User: The target is the chemotaxis protein CheX from Gammaproteobacteria: MNEKFINVFVDGLVNYFQLLQPLDVEIGTPYLVDNQTPVCHDITGIIGISGKHKGVVYFTAPTAFLAQVAKVQGDQDVSTDNLLDLSGEIANTIAGNARSEFGKQFQISVPLVVEGDPTNLRLPTDVRSYAVPMRCQSMNPVLVVCLERSE

The starting binder is a nanobody: QVQLVESGGGVVQPGRSLRLSCAASGSTSSIFMMGWYRQAPGKQRELVASILVADGGTNYADSVKGRFTISRDNSKNTMYLQMNSLKPEDTAVYYCYAWVIDTRNRKHLDIDSYWGQGTQVTVSS

The predicted pose of the binder on its target:
Amino acid sequence: MNEKFINVFVDGLVNYFQLLQPLDVEIGTPYLVDNQTPVCHDITGIIGISGKHKGVVYFTAPTAFLAQVAKVQGDQDVSTDNLLDLSGEIANTIAGNARSEFGKQFQISVPLVVEGDPTNLRLPTDVRSYAVPMRCQSMNPVLVVCLERSE
Amino acid sequence: QVQLVESGGGVVQPGRSLRLSCAASGSTSSIFMMGWYRQAPGKQRELVASILVADGGTNYADSVKGRFTISRDNSKNTMYLQMNSLKPEDTAVYYCYAWVIDTRNRKHLDIDSYWGQGTQVTVSS
């Protein structure tokens, strides 16, 4: 996975969060992660990918971060179920932007959502994953791109 | 855990057809995507076709578009590859593949992949 490929996801995050003022989300530099100790926060939204690439893209964040996103979008419902759905919507938006850039052979799933810590998260050990870190105040949401080419 | 068993490979003449089957067993409810890969001698393994379980969305390699059709029978957990108008360059070992994403009750994220043993397809006169 090269720098130009990962930049599609970075740009998607920048575009998504720049629309959520006054929420100030800083997008950091991607780094390689160890799938045996995957990055995980309170709430995670997941999109499965197939076609020319296969794997998952997931967005993981503290509950408090997702509550602030909901608030700036005018959503009064900060229940766990709604914040789980919001995490799936964020992941879906980023994956949808990637599909627009990569074309129809980048197929995305319906969103999947999970609540939990690293003990509930198992990634394949034979696929390289990249994390795109974010910072918002003291909170550090992360997008994880766990993809490989199918060809 | 998921087990995949291919069948339907064989030796055929150019222009003929074959149908490959892949039966999935075990923890099959969490299968997100299934597909067919092939590996010809001296070449890297390549995607032939894939199908999404949830909505049946398909993807094909350019070299097989219009000739091959992937399908799935959800009730039998079986995937098929209909291979029409076969050419010598389709000669390869064909592998069934499954991607599993298990989020049972929103409390798990187990992502894994499974491969079959492969079935030989030989297209020659």
């Amino acid at each position: 996975m090269n720098e130009k490929f990962i930049n599609v996801f970075v740009d998607g995050l920048v575009n998504y969060f720049q629309l959520l003022q006054p929420l100030d989300v800083e997008i950091g530099t991607p780094y390689l992660v160890d799938n045996q100790t995957p990055v995980c926060h309170d709430i995670t939204g997941i999109i499965g990918i197939s076609g020319k690439h296969k794997g998952v893209v997931y967005f993981t964040a503290p509950t408090a971060f997702l509550a602030q996103v909901a608030k700036v979008q005018g959503d009064q419902d900060v229940s766990t179920d709604n914040l789980l759905d919001l995490s799936g919507e964020i992941a879906n938006t980023i994956a949808g932007n990637a599909r627009s850039e990569f074309g129809k052979q980048f197929q995305i799933s319906v969103p999947l959502v999970v609540e939990g810590d690293p003990t509930n998260l198992r990634l394949p050990t034979d696929v390289r994953s990249y994390a795109v870190p974010m910072r918002c105040q003291s909170m550090n949401p992360v997008l994880v791109v766990c993809l490989e080419r199918s060809e | 855990q998921v087990q995949l068993v291919e069948s339907g490979g064989g030796v055929v003449q150019p222009g003929r057809s074959l149908r490959l089957s892949c039966a999935a067993s075990g923890s099959t409810s969490s299968i997100f995507m299934m597909g067919w890969y092939r590996q010809a001698p001296g070449k890297q393994r390549e995607l032939v076709a894939s199908i999404l379980v949830a909505d049946g969305g398909t993807n094909y390699a350019d070299s097989v578009k219009g000739r091959f059709t992937i399908s799935r029978d959800n009730s039998k957990n079986t995937m098929y590859l209909q291979m029409n108008s076969l050419k010598p360059e389709d000669t390869a070992v064909y592998y069934c593949y499954a991607w599993v994403i298990d989020t049972r009750n929103r409390k798990h994220l187990d992502i894994d992949s499974y491969w079959g043993q492969g079935t030989q397809v030989t297209v020659s006169s």

What does the site look like?

Reply: It spans CheX strand residues such as I46, G48 to S50, K54 to V56 and L112 to E115, loop residues including L121 to P124, and helix residues D81, D85 and N120. Numbering is sequential along each chain, with no antibody scheme. All structures and binding effects here are computed, not measured. Each mutant is compared with the parent sequence, the best design so far.

User: What does S50R do in the nanobody's CDR2?

Reply: The starting design has no reliable pose, so its S50 has no known partners. Predicted binding is weaker with arginine. The mutant also lacks a dependable pose, leaving the loss unexplained.

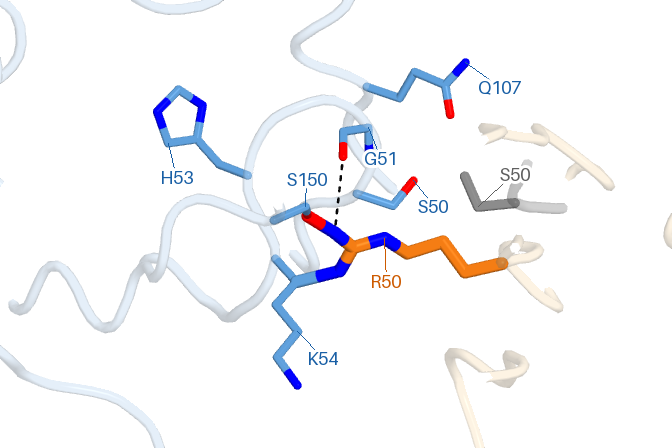
S50R near CheX S50, K54 and Q107, with the old side chain gray, the new one orange and target residues blue. Throughout, dashed lines are the polar contacts of just the one model drawn; the discussion ignores those that don't recur across predictions.

User: And N59S, also in CDR2?

Reply: N59 has no assignable contacts either. Predicted affinity is essentially unchanged, the placement stays uncertain, and the parent is kept.

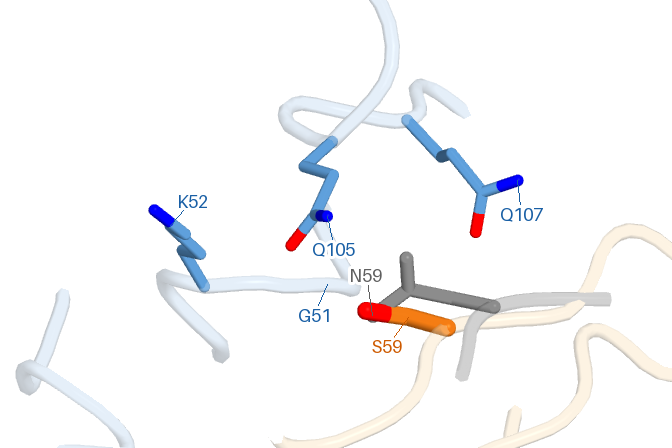
N59S with CheX G51, K52 and Q107.

User: What about an acid at position 50, S50D?

Reply: Starting from the same unplaced serine, the predicted effect is neutral. No clear pose emerges to show why aspartate is tolerated better than arginine, and serine stays.

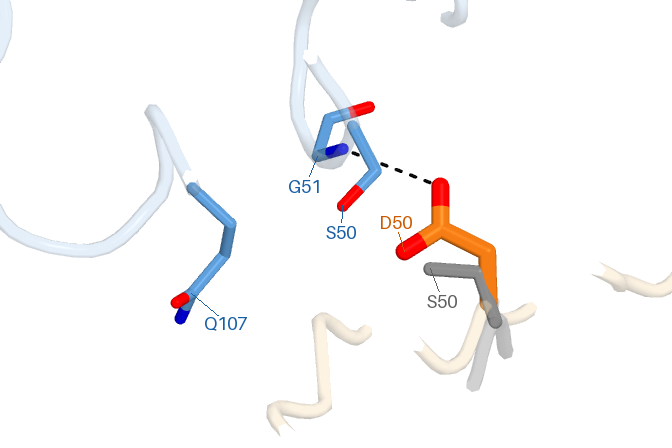
S50D with CheX S50, G51 and Q107.

User: How does L109N fare in CDR3?

Reply: L109 has no established partners at this stage. The mutant is less likely to bind, by the model. It remains unplaced, so blaming the lost hydrophobic side chain is only a guess.

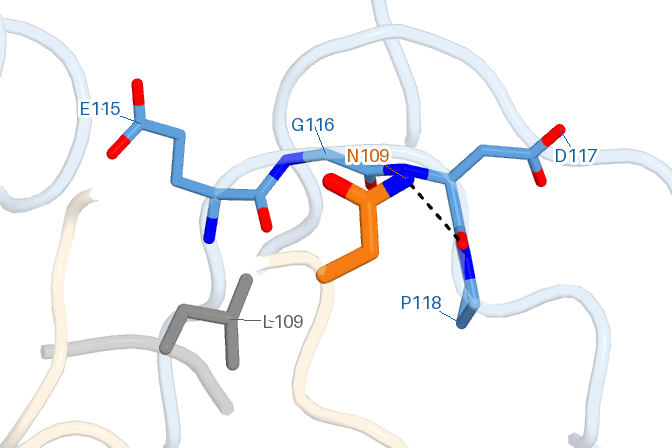
L109N near CheX E115 to P118, with the old binder laid onto the new pose.

User: And S113D, further along CDR3?

Reply: S113 likewise has no defined contacts. Predicted affinity is higher, and this mutant becomes the parent sequence. The nanobody now takes a definite pose, with D113 just grazing CheX K54. Attraction between opposite charges may help, though so slight a contact hardly explains the gain.

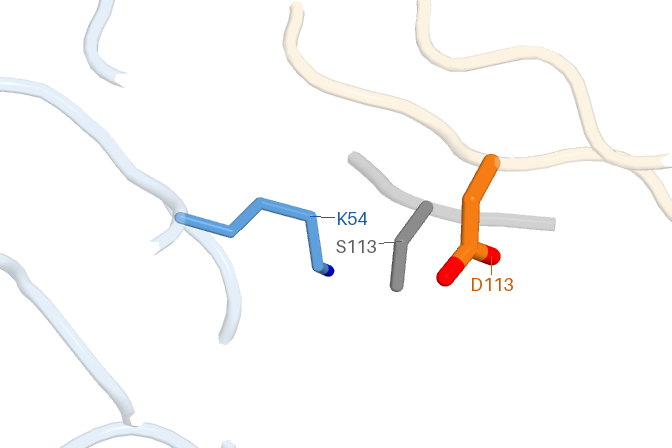
S113D with CheX K54.

User: What happens with L109Y in this parent?

Reply: L109 now rests against CheX I46 and L121, and its backbone hydrogen-bonds to that of CheX N120 and R122. Predicted binding is much weaker with tyrosine, and the pose becomes uncertain. The ring may be too bulky where the backbones pair closely. Since polar asparagine also lost ground, the position seems to suit a moderate aliphatic side chain.

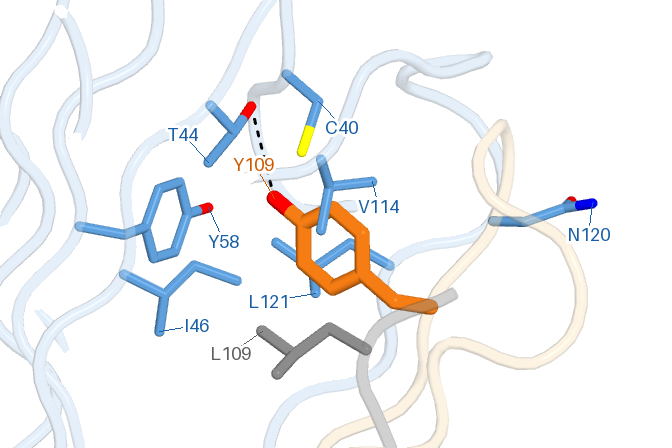
L109Y with CheX I46, V114, N120 and L121.

User: What about N59R?

Reply: N59 lies against CheX G51. The substitution is computed to be strongly unfavorable, and no reliable pose survives. Small serine was neutral in the starting design, so arginine's length or its charge near CheX K52 may be the difficulty.

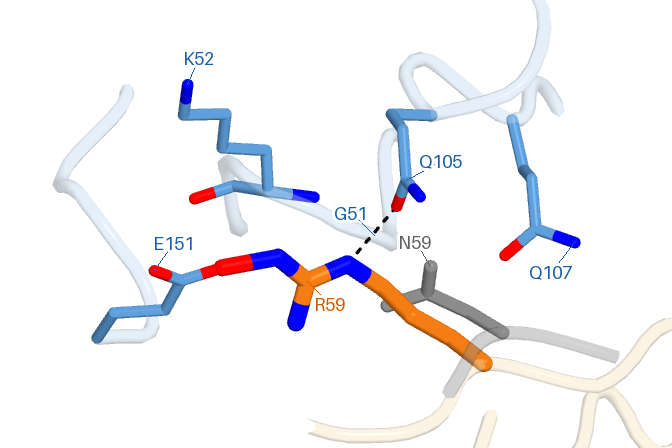
N59R with CheX G51, K52 and Q107.

User: How about Y97W, at the base of CDR3?

Reply: Y97 hydrogen-bonds to CheX K54. Predicted affinity is lower with tryptophan, and the model cannot place the mutant confidently. Tryptophan is larger and lacks the hydroxyl that can accept a hydrogen bond from lysine, which plausibly accounts for the drop.

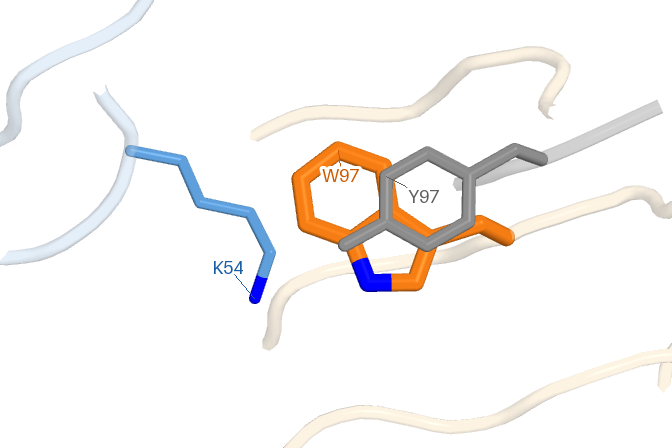
Y97W with CheX K54.

User: What does R106L do in CDR3?

Reply: R106 forms salt bridges with CheX D81 and D85, leans on CheX V113 and pairs its backbone with CheX E115. The mutant is far less likely to bind, by the model, and has no settled pose. Leucine offers hydrophobic contact but cannot complement the aspartates, suggesting that the charge matters.

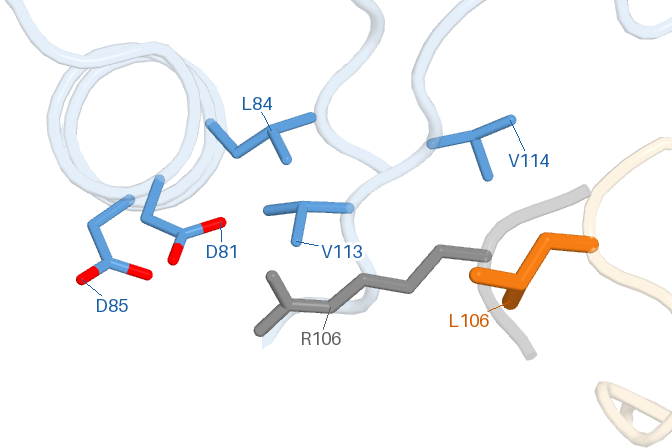
R106L with CheX D81, D85 and V113.

User: And W99D, in the same loop?

Reply: W99 covers CheX I49, K54 and G55. The predicted effect is negative, and the pose is no longer dependable. Even with a lysine nearby, a short acid probably cannot replace a ring's nonpolar surface.

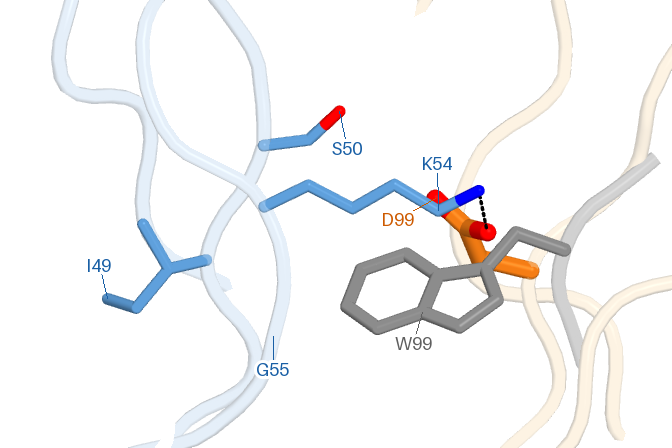
W99D with CheX I49, K54 and G55.

User: What if the charge at 106 is reversed, with R106D?

Reply: This again replaces the arginine that reaches CheX D81 and D85. Predicted binding is much weaker, with no trustworthy pose. Aspartate would likely repel those acids, but neutral leucine also fares badly, so losing the long, positive side chain may be enough.

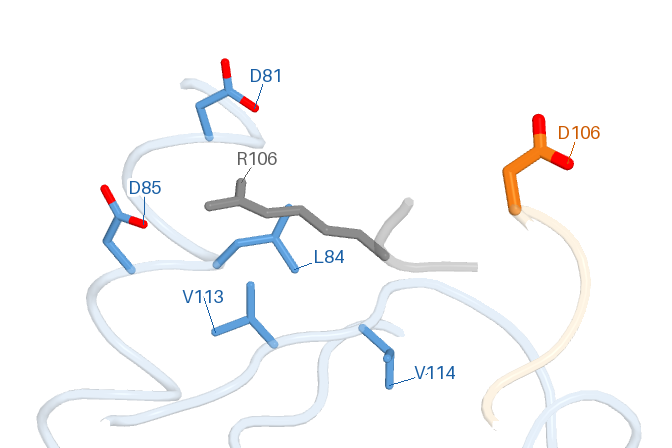
R106D with CheX D81, D85 and V113, the mutant laid onto the earlier design's pose.

User: What about W99F?

Reply: The parent still has tryptophan against CheX I49, K54 and G55. Phenylalanine is computed to be favorable and joins S113D in the parent sequence. F99 itself touches only CheX G55. Elsewhere, nanobody L47 gains contact with CheX S150 and nanobody I101 with CheX V56, while nanobody H108 loses a hydrogen bond to CheX N120. The smaller ring may let its neighbors settle closer while keeping the nonpolar surface that aspartate lacks.

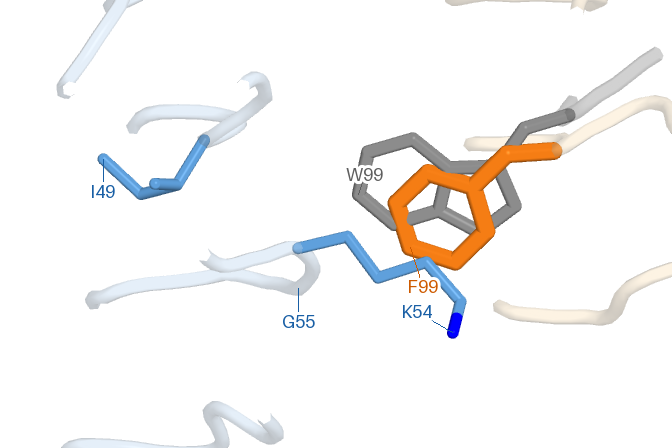
W99F with CheX I49, K54 and G55.

User: How does M33F fare in CDR1?

Reply: M33 touches CheX S50. Predicted affinity is much higher with phenylalanine, so M33F is carried forward too. F33 keeps that contact and also reaches CheX K54. A rigid, flat ring probably covers the serine and the lysine's aliphatic stem better than flexible methionine does.

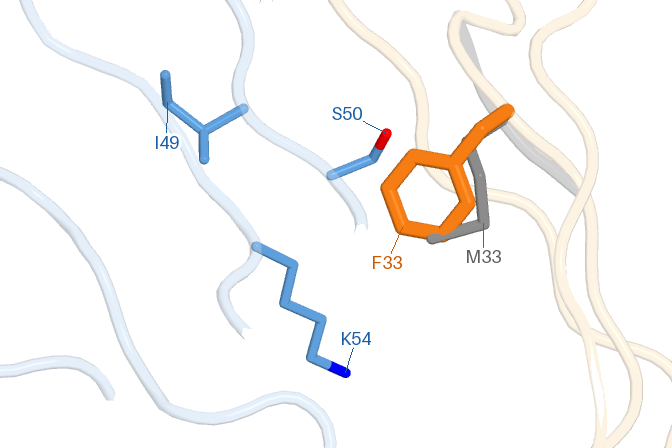
M33F with CheX I49, S50 and K54.

User: And D110E, back in CDR3?

Reply: D110 sits against CheX R122. The mutant is less likely to bind, by the model. E110 holds no steady contact with the target, although nanobody N59 gains a hydrogen bond to the backbone of CheX G51. The charge is the same, so the extra length likely carries the acid out of position.

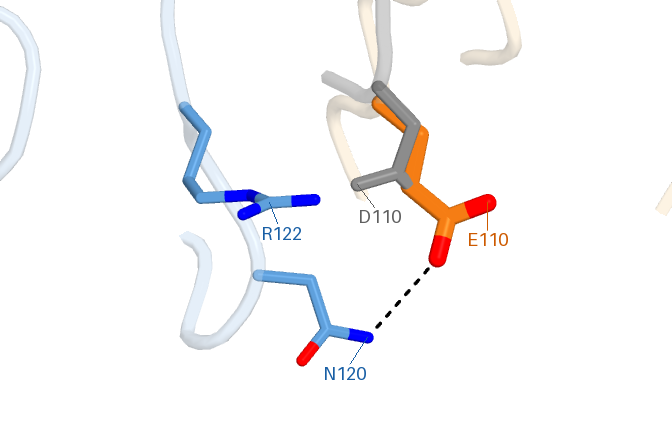
D110E with CheX N120 and R122.

User: What does I111F do next door?

Reply: I111 nestles among CheX V56, L123 and P124, and its backbone hydrogen-bonds to that of CheX R122. The predicted effect is strongly negative. F111 touches the same hydrophobic residues, and nanobody L109 gains contact with CheX V114, but the backbone bond to CheX R122 no longer appears. The ring may push the paired backbones apart.

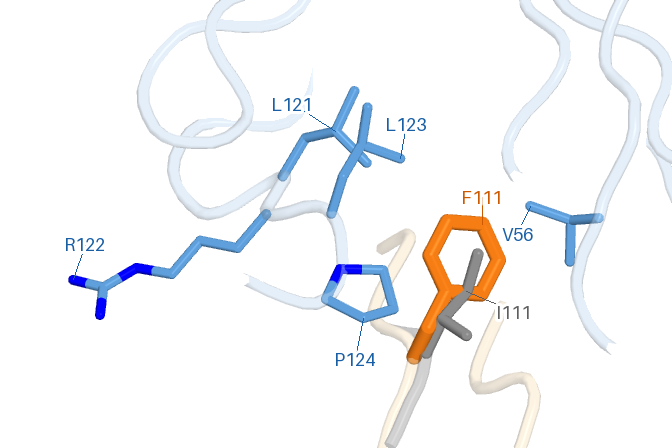
I111F with CheX V56, R122, L123 and P124.

User: What about F32Q in CDR1?

Reply: F32 lies across CheX G48, I49, S50 and S109. Predicted binding is weaker with glutamine, which only brushes CheX S109 and L112. Nanobody F33 shifts from CheX K54 toward G48, I49 and Q107, and nanobody Y37 and L47 lose their contacts with CheX S150. The F32 ring seems to hold the surrounding interface in position.

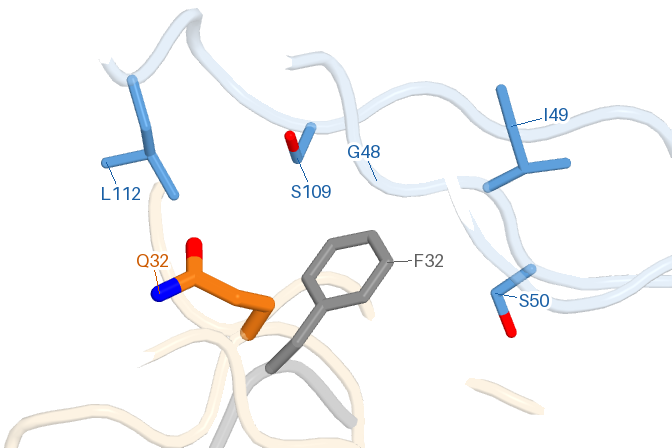
F32Q with CheX G48, I49, S50, S109 and L112.

User: And I101F in CDR3?

Reply: I101 contacts CheX V56 and L112. The substitution is computed to be very unfavorable, and the pose becomes unreliable. The space between those residues probably fits a compact branched side chain but not a ring.

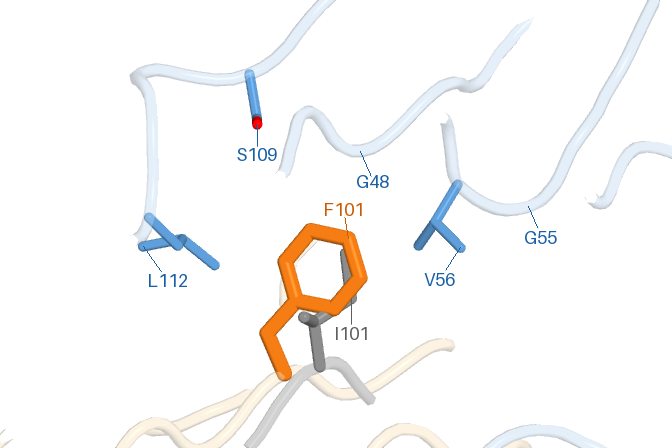
I101F with CheX G55, V56 and L112.

User: How does a different ring at 32 fare, F32H?

Reply: The parent's F32 again spans CheX G48, I49, S50 and S109. Predicted affinity is much lower. H32 retains CheX G48 and S109 but loses I49 and S50, while nanobody N59 gains a hydrogen bond to the CheX G51 backbone. Together with glutamine, this suggests a need for a broad nonpolar face, though the contacts do not explain why histidine costs more.

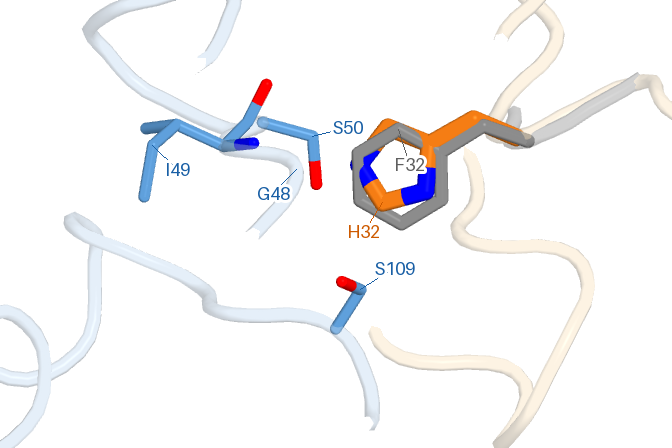
F32H with CheX G48, I49, S50 and S109.

User: Which design is best overall?

Reply: It combines S113D, W99F and M33F: QVQLVESGGGVVQPGRSLRLSCAASGSTSSIFFMGWYRQAPGKQRELVASILVADGGTNYADSVKGRFTISRDNSKNTMYLQMNSLKPEDTAVYYCYAFVIDTRNRKHLDIDDYWGQGTQVTVSS

Its predicted binding is much stronger than the starting design's, and its interface is modelled with confidence.

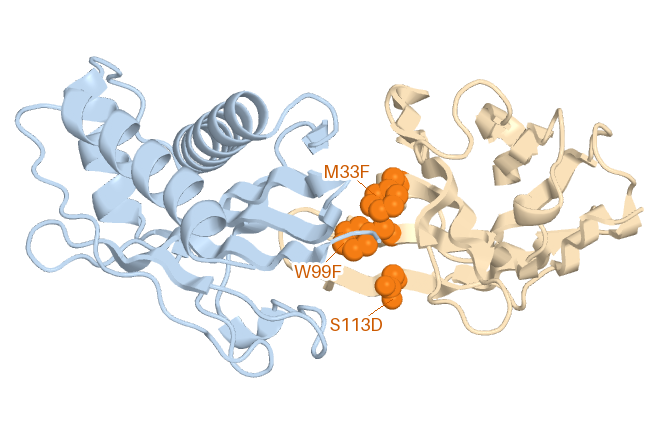
The whole final complex, with CheX pale blue, the nanobody pale orange and the side chains that differ from the start as orange spheres.

User: What does this target want from a binder?

Reply: The predictions favor phenylalanines at nanobody positions 32, 33 and 99, covering CheX G48 to S50, K54 and G55. They favor aliphatic I101, L109 and I111 against CheX's hydrophobic patch of I46, V56, L112, L121 and L123, with the CDR3 backbone paired to CheX E115, N120 and R122.

Among the nanobody's polar residues, they favor R106 facing CheX D81, Y97 hydrogen-bonded to CheX K54 and the short D110 beside CheX R122. D113 is also favored, though it has no steady contact in the final complex.

They argue against aromatic rings at nanobody positions 101, 109 and 111, polar replacements at 32, 99 and 109, tryptophan at 97, arginine at 50 or 59, a longer acid at 110, and removing the positive charge at 106.